Minibinder design against a Roseobacter LytTR family protein

The target was a LytTR family DNA-binding domain-containing protein from an unclassified Roseobacter.

Target sequence: MPDVVFLRRLPDELGKDLVHVSADGHYLDVATHLGQERILMRFSDALAELDGYEGVRVHRSHWVALDAIVAVEQTGRRVFVILSDGHRVPVSQAHQPALTEHGFQV

Starting minibinder sequence: QNYEFEVELIDLDTGEYYRIKFASPENFPAGALYFINVAKKYKVNAKENILELYKKLYKYYKKEKDKKLKEKFKEAMIELIKLYKELSQ

Backbone model:
Amino acid sequence: MPDVVFLRRLPDELGKDLVHVSADGHYLDVATHLGQERILMRFSDALAELDGYEGVRVHRSHWVALDAIVAVEQTGRRVFVILSDGHRVPVSQAHQPALTEHGFQV
Amino acid sequence: QNYEFEVELIDLDTGEYYRIKFASPENFPAGALYFINVAKKYKVNAKENILELYKKLYKYYKKEKDKKLKEKFKEAMIELIKLYKELSQ
């Protein structure tokens, strides 16, 4: 955890406890337990730098920290993770196996 | 297995299932508030799940020593009782 490269990009006031990283064009919206920050960075590069942080990619545009998952909602074939900051994040069908592998059976 | 508790709701207008699986106990107050939001937004069969969820919250409320988290449990429990009474009319 202390050696996770991605955390070096965050301003000090955000801390190091990630909740959610989402892609929006060339920017990432990064949420921690202390706030939010927008970073100019490709999502694929962020995923590589998040190596070592306990989290999972749940969608082509979304990565979530495992300890930030409050609940998982299933409605028909749709799956969402409910995060500690109140966000409801879709889990694509392609990424459901990864979520299950981390103990969140879907 | 990272789920501690699960509720299943049926949308009474469409027959669609909403299954909400709650993760770790420290997040139960946030999960309960989300459940309440779903139950208020959609016509769902929430009543029996409220009692079970309330019992889960009470179990952890009694043991919780952190004042801020204990208050979140209490607030969520109060909102569950309000919803139960509303659905019982």

All structures and effects on binding described here were predicted by computation, and none was measured in an experiment.

Candidate 1. The edit was Glu16 to Ser, in the binder's second strand, where the glutamate formed a salt bridge with the target's Arg78. Predicted affinity decreased, and the starting design remained the current lead. The serine hydrogen-bonded to the backbone of target Gln74 in a shifted pose. Binder Tyr17 and Tyr18 picked up contacts with target Gln74 and Glu73, respectively, while binder Asn2 lost its contacts with target Gly103 and Phe104. The gains apparently did not make up for the losses at the salt bridge and the binder's N-terminus.

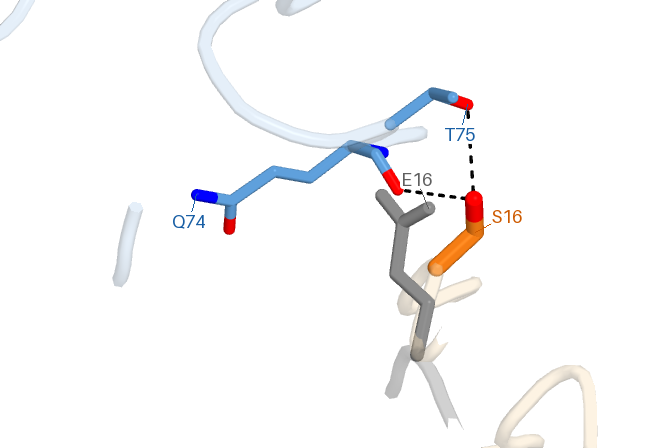
Glu16 to Ser near target Gln74 and Thr75, with the earlier binder laid onto the new pose, the old side chain in gray, the new one in orange and target residues in blue. Here and below, any dashes link polar atoms that lie close in one sampled model; the text counts only contacts that most of the models share.

Candidate 2. Two edits came together, Ile20 to Thr in the second strand and Tyr34 to Arg in the first helix. Ile20 only grazed target Ala71, Val72 and Glu73, whereas Tyr34 lay against target Glu73, Ile82 and Arg88 and hydrogen-bonded to the charged pair. The candidate underperformed badly in silico and was dropped. It could not be placed reliably on the target, so its contacts were unknown. Putting a positive charge beside Arg88 in place of an aromatic ring was a plausible cause, but the more polar residue at position 20 may also have contributed.

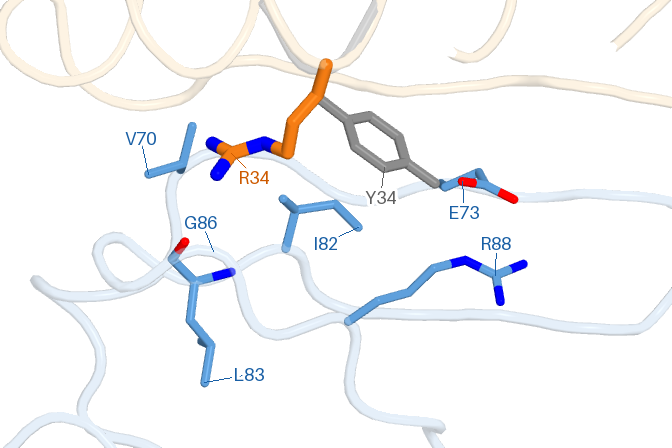
Tyr34 to Arg, laid onto the earlier design's pose, with target Val70, Glu73, Ile82 and Arg88 among the residues drawn.

Candidate 3. Binder Tyr17, a second-strand residue in marginal contact with target Gln74, Thr75 and Gly76, was changed to Thr. The edit was predicted to boost binding, and this candidate became the current lead. The threonine made the same faint contacts, so the interface offered no clear explanation. Beta-branched residues favor strands, and threonine may have steadied the one that paired with the target.

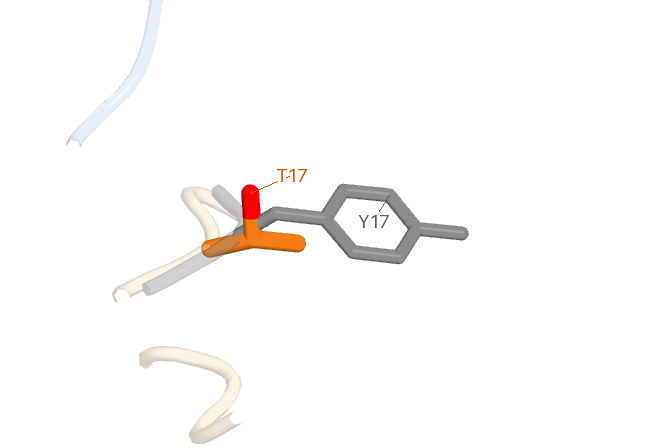
Tyr17 to Thr, with no target residue close enough to be drawn.

Candidate 4. The edit was Tyr34 to Asp, replacing the helix residue that rested on target Ile82 and hydrogen-bonded to target Glu73 and Arg88. Predicted affinity fell sharply, and the current lead stayed as it was. No dependable binding pose emerged. Aspartate could in principle pair with Arg88, but it was probably too short to fill the tyrosine's place, and it would have brought a like charge near Glu73.

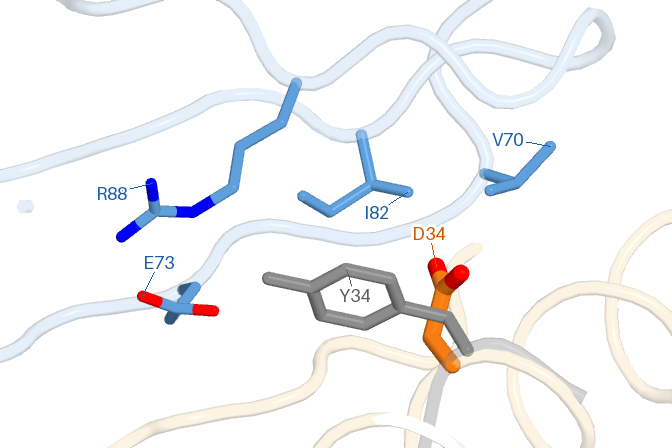
Tyr34 to Asp, laid onto the earlier design's pose, beside target Val70, Glu73, Ile82 and Arg88.

Candidate 5. Glu16 to Ser was tried again, now on the lead carrying Thr17, in which the glutamate leaned on target Thr75 and formed its salt bridge with Arg78. Predicted affinity was lower, and the edit was not kept. This time the serine had no lasting contact with the target. A short, neutral side chain seemed unable to replace the reach and charge of glutamate.

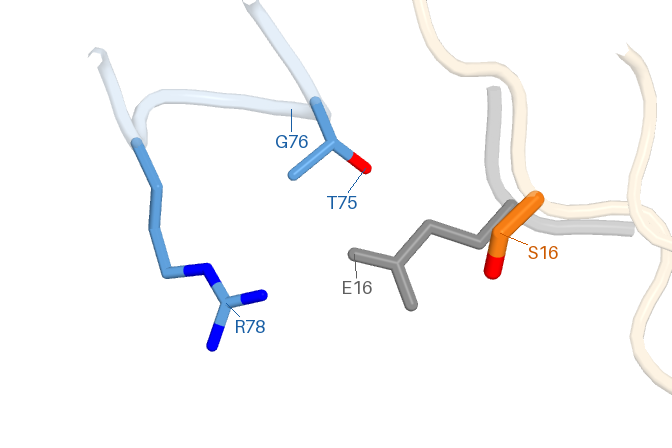
Glu16 to Ser beside target Thr75, Gly76 and Arg78.

Candidate 6. Tyr3, in the binder's N-terminal loop, was changed to Trp. The tyrosine sat against target Val72, Phe104 and Gln105 and hydrogen-bonded to the Gln105 backbone. This candidate underperformed the current lead in silico and was set aside. Tryptophan touched the same residues and also bonded to that backbone, so the contacts did not account for the drop. The larger ring may have fitted the site less comfortably.

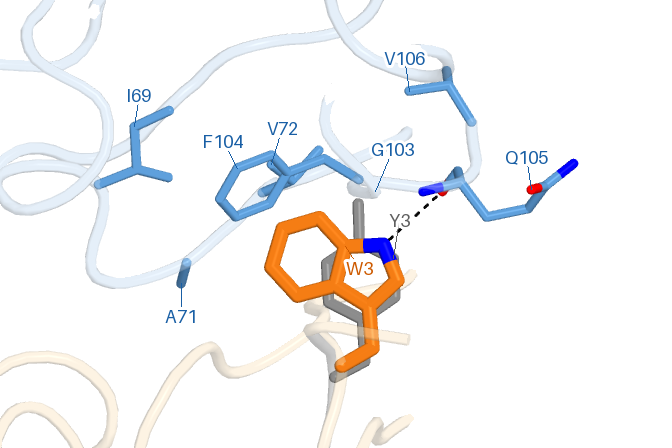
Tyr3 to Trp among target residues including Val72, Phe104 and Gln105.

Candidate 7. This candidate combined Glu16 to Gln with Phe22 to Tyr, both in the second strand. Glu16 contacted target Thr75 and paired with Arg78, while Phe22 just brushed target Val70 and Ala71. Together the edits were predicted to diminish binding, and neither was carried forward. Gln16 still lay against Thr75 but had no salt bridge, and Tyr22 remained at the fringe of the interface. The lost charge fitted the results with serine, although the effect could not be separated from that of the new hydroxyl at position 22.

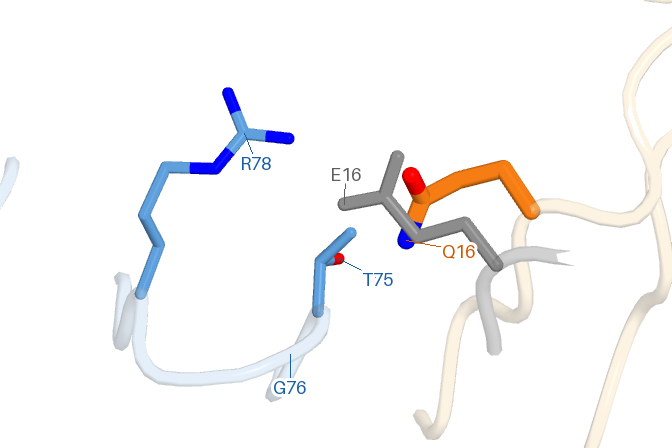
Glu16 to Gln beside target Thr75, Gly76 and Arg78.

Candidate 8. The edit was Tyr34 to Phe, which removed only the hydroxyl from the side chain that met target Glu73, Ile82 and Arg88. Predicted affinity was far lower, so the tyrosine stayed. The phenylalanine ring lay against the same residues, but the hydrogen bonds to Glu73 and Arg88 were gone. This pointed to the hydroxyl as a key part of the interface, since a ring alone would cover these charged groups without giving them a polar partner. With the aspartate result, it suggested that the site needed a polar group held at the end of a ring.

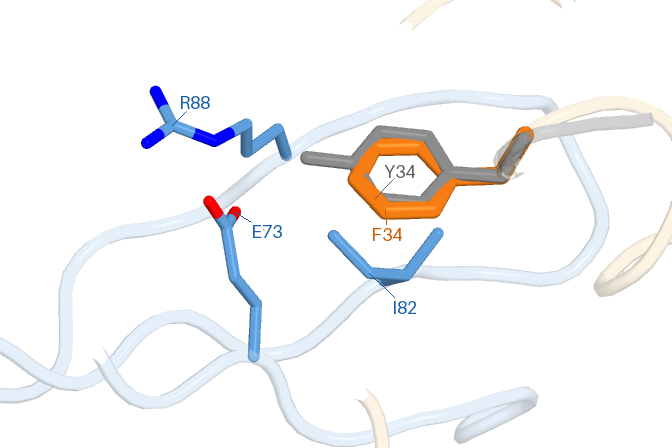
Tyr34 to Phe beside target Glu73, Ile82 and Arg88.

Candidate 9. Gly31, a first-helix residue with no persistent target contact, was changed to Ala. Predicted affinity increased, and the candidate became the current lead, carrying Thr17 and Ala31. The new methyl group lightly touched target Val70 and Ala71, while binder Lys21 lost its hydrogen bond to the backbone of target Gln105. Alanine favors helices much more than glycine does, so it may have firmed up the helix bearing Tyr34 as well as adding a little nonpolar contact.

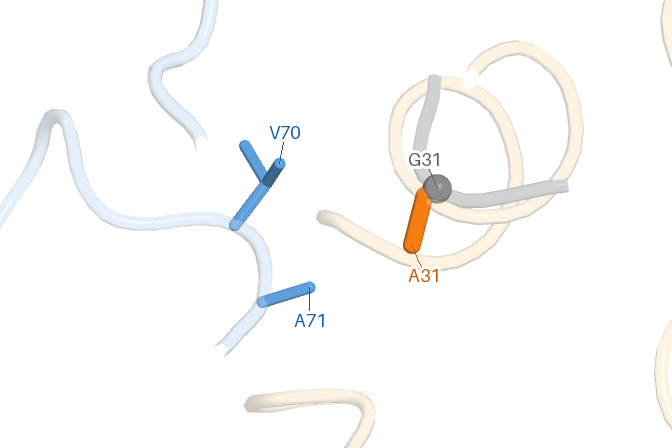
Gly31 to Ala beside target Val70 and Ala71.

Candidate 10. Phe22 to Tyr was made on its own, at the strand position that lay just within reach of target Val70 and Ala71. The edit was predicted to diminish binding greatly and was discarded. The tyrosine's contacts were as slight as before and did not explain so large a change. One possibility was that the hydroxyl was poorly accommodated where the binder's strand and helix came together. The result also suggested that Tyr22 could have contributed to the decline in candidate 7.

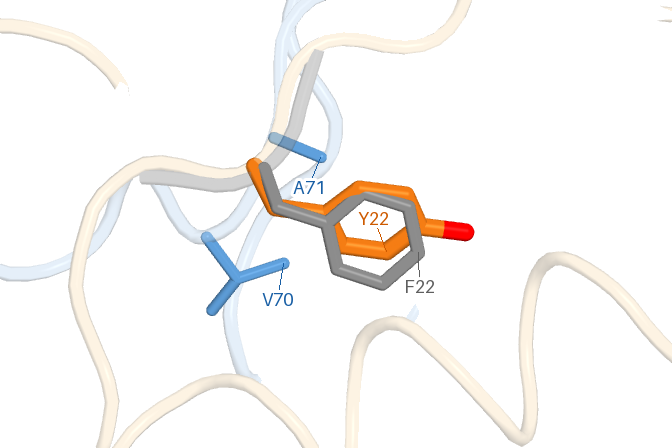
Phe22 to Tyr beside target Val70 and Ala71.

Candidate 11. The edits were Arg19 to His in the second strand and Asn27 to Ala in the first helix. Arg19 was hydrogen-bonded to target Gln74, backbone to backbone, and Asn27 rested on target Val70. The pair outperformed the current lead in silico, and both edits joined Thr17 and Ala31 in the new lead. His19 kept the backbone bond and Ala27 still met Val70, although binder Tyr3 lost contact with target Val72 and binder Lys21 lost its hydrogen bond to Gln74. Alanine may have suited the helix and the nonpolar valine better than asparagine, but neither edit was tested alone, so neither could be given the credit.

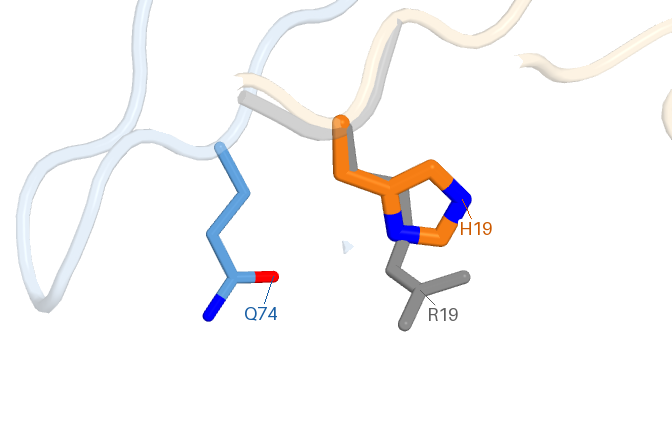
Arg19 to His beside target Gln74.

Candidate 12. Glu4, in the N-terminal loop and without any stable contact to the target, was changed to Asn. Predicted affinity went down, and the current lead was retained. The asparagine grazed target Gln105, and binder Lys21 came to rest against that residue too. However, binder Tyr3 lost its packing against target Phe104 and Gln105, along with its hydrogen bond to the Gln105 backbone. The edit probably did its harm indirectly, by unsettling the neighboring tyrosine.

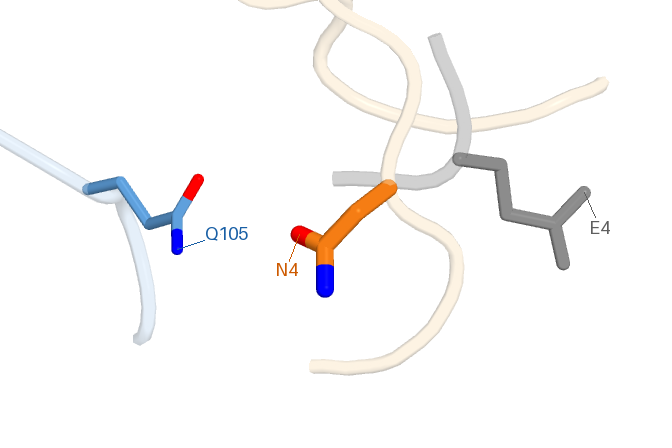
Glu4 to Asn beside target Gln105.

Candidate 13. The edit was Lys47 to Leu in the binder's second helix, where the lysine did not engage the target. Predicted affinity was essentially unchanged, and the edit was not adopted. Leucine did not engage the target either. Both residues suit a helix, and the position seemed too remote from the interface for the swap to matter.

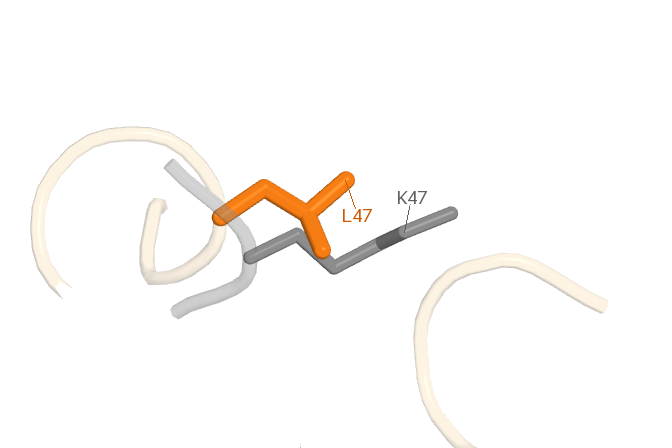
Lys47 to Leu, with no target residue near enough to be drawn.

Candidate 14. His19 to Lys was paired with Ala23 to Thr, in the loop after the second strand. His19 made a backbone hydrogen bond with target Gln74, while Ala23 made one with target Val70 and also sat against that residue. Predicted affinity decreased steeply, and both edits were rejected. The backbone bonds survived, and binder Lys21 regained its bond to Gln74. Thr23 added hydrogen bonds to the backbone of target Ile69 and Val70 and pressed against Ile69, Ala71 and Phe104 as well. These extra contacts may have reflected crowding at a site sized for alanine, but the lysine could also have been responsible.

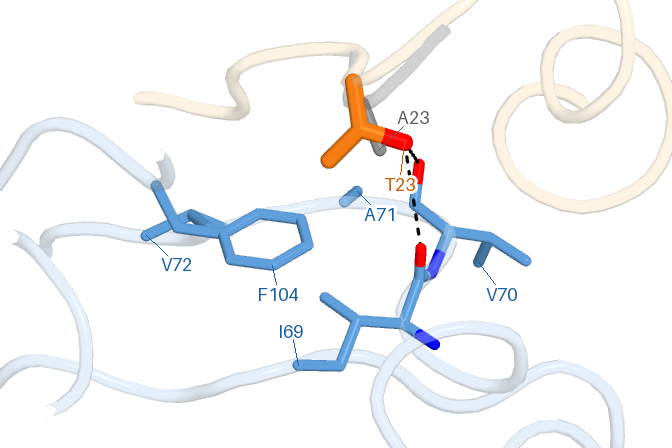
Ala23 to Thr among target Ile69, Val70, Ala71, Val72 and Phe104.

Candidate 15. Lys21, a second-strand residue whose backbone hydrogen-bonded to that of target Val72, was changed to Ile. The candidate underperformed in silico, leaving the current lead in place. Isoleucine preserved the backbone bond and added packing against target Gln105, so no lost contact explained the result. Lysine had bonded to Gln74 and the Gln105 backbone in some earlier designs, and a flexible, polar side chain may have suited these surroundings better.

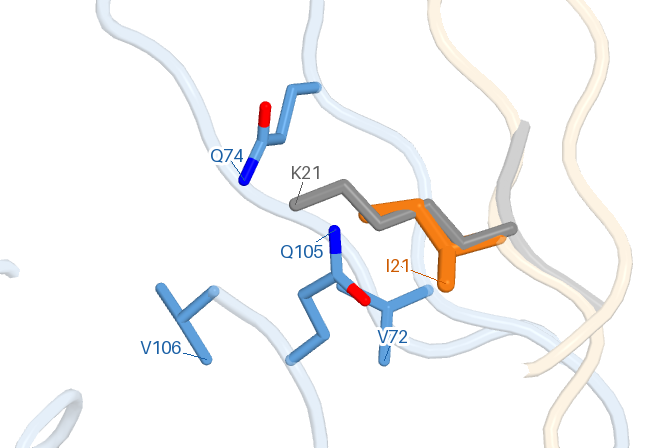
Lys21 to Ile beside target Val72, Gln74, Gln105 and Val106.

Candidate 16. The edit was Ala27 to Arg, at the first-helix position that rested on target Val70. Predicted affinity stayed about level, and the current lead kept its alanine. Arginine maintained the Val70 contact, reached target Asp67 and hydrogen-bonded to the backbone of target Leu66 and Ile69. Binder Lys21 also recovered its bond to the Gln105 backbone. The cost of fixing a long, flexible side chain in place and stripping its water may have offset these additions.

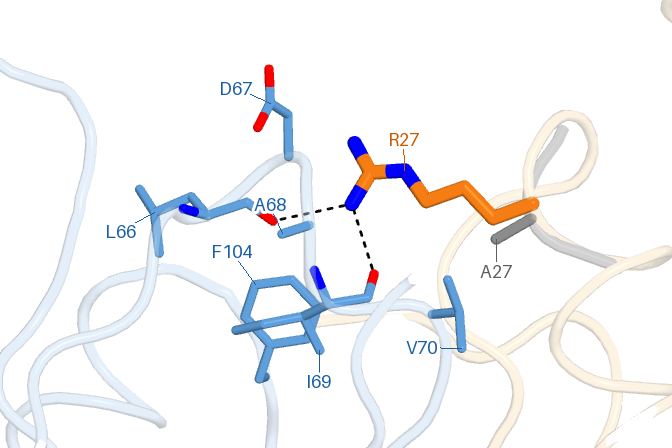
Ala27 to Arg among target residues including Leu66, Asp67, Ile69 and Val70.

The best design overall was candidate 11, which carried Tyr17 to Thr, Arg19 to His, Asn27 to Ala and Gly31 to Ala. Its predicted affinity was much higher than that of the starting design, and its interface was modelled with confidence.

Final minibinder sequence: QNYEFEVELIDLDTGETYHIKFASPEAFPAAALYFINVAKKYKVNAKENILELYKKLYKYYKKEKDKKLKEKFKEAMIELIKLYKELSQ

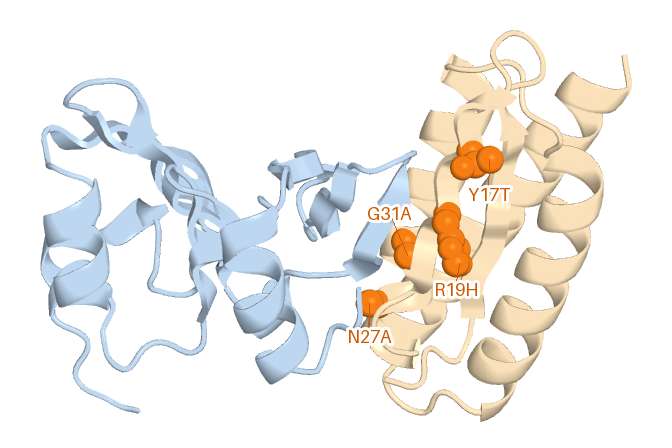
The whole final complex, with the target in pale blue, the binder in pale orange and the side chains that differ from the start as orange spheres.

For this target, the predictions favored a binder strand running along the target's Val70 to Thr75 strand. Backbone hydrogen bonds joined binder positions 19, 21 and 23 to target Gln74, Val72 and Val70, and binder Glu16 and Tyr18 lay against target Thr75. The clearest side-chain requirement was tyrosine at binder position 34, with its ring against target Ile82 and its hydroxyl bonding to Glu73 and Arg88. Tyr3 held the other side of the site, at target Phe104 and Gln105. Glutamate was preferred at position 16, although its salt bridge with target Arg78 was not evident in the final model.

Around target Val70, the predictions favored small nonpolar residues, with alanine at binder positions 23, 27, 30 and 31, though position 27 also tolerated arginine and position 30 was never varied. On the strand they favored Thr17, Lys21 and Phe22, and His19 as tested together with Ala27. They argued against replacing Tyr34, shortening Glu16, adding a hydroxyl to Phe22, enlarging or dislodging Tyr3, and combining Lys19 with Thr23. Extra contacts alone were a poor guide, since the predicted gains came from modest edits that preserved the strand pairing and Tyr34.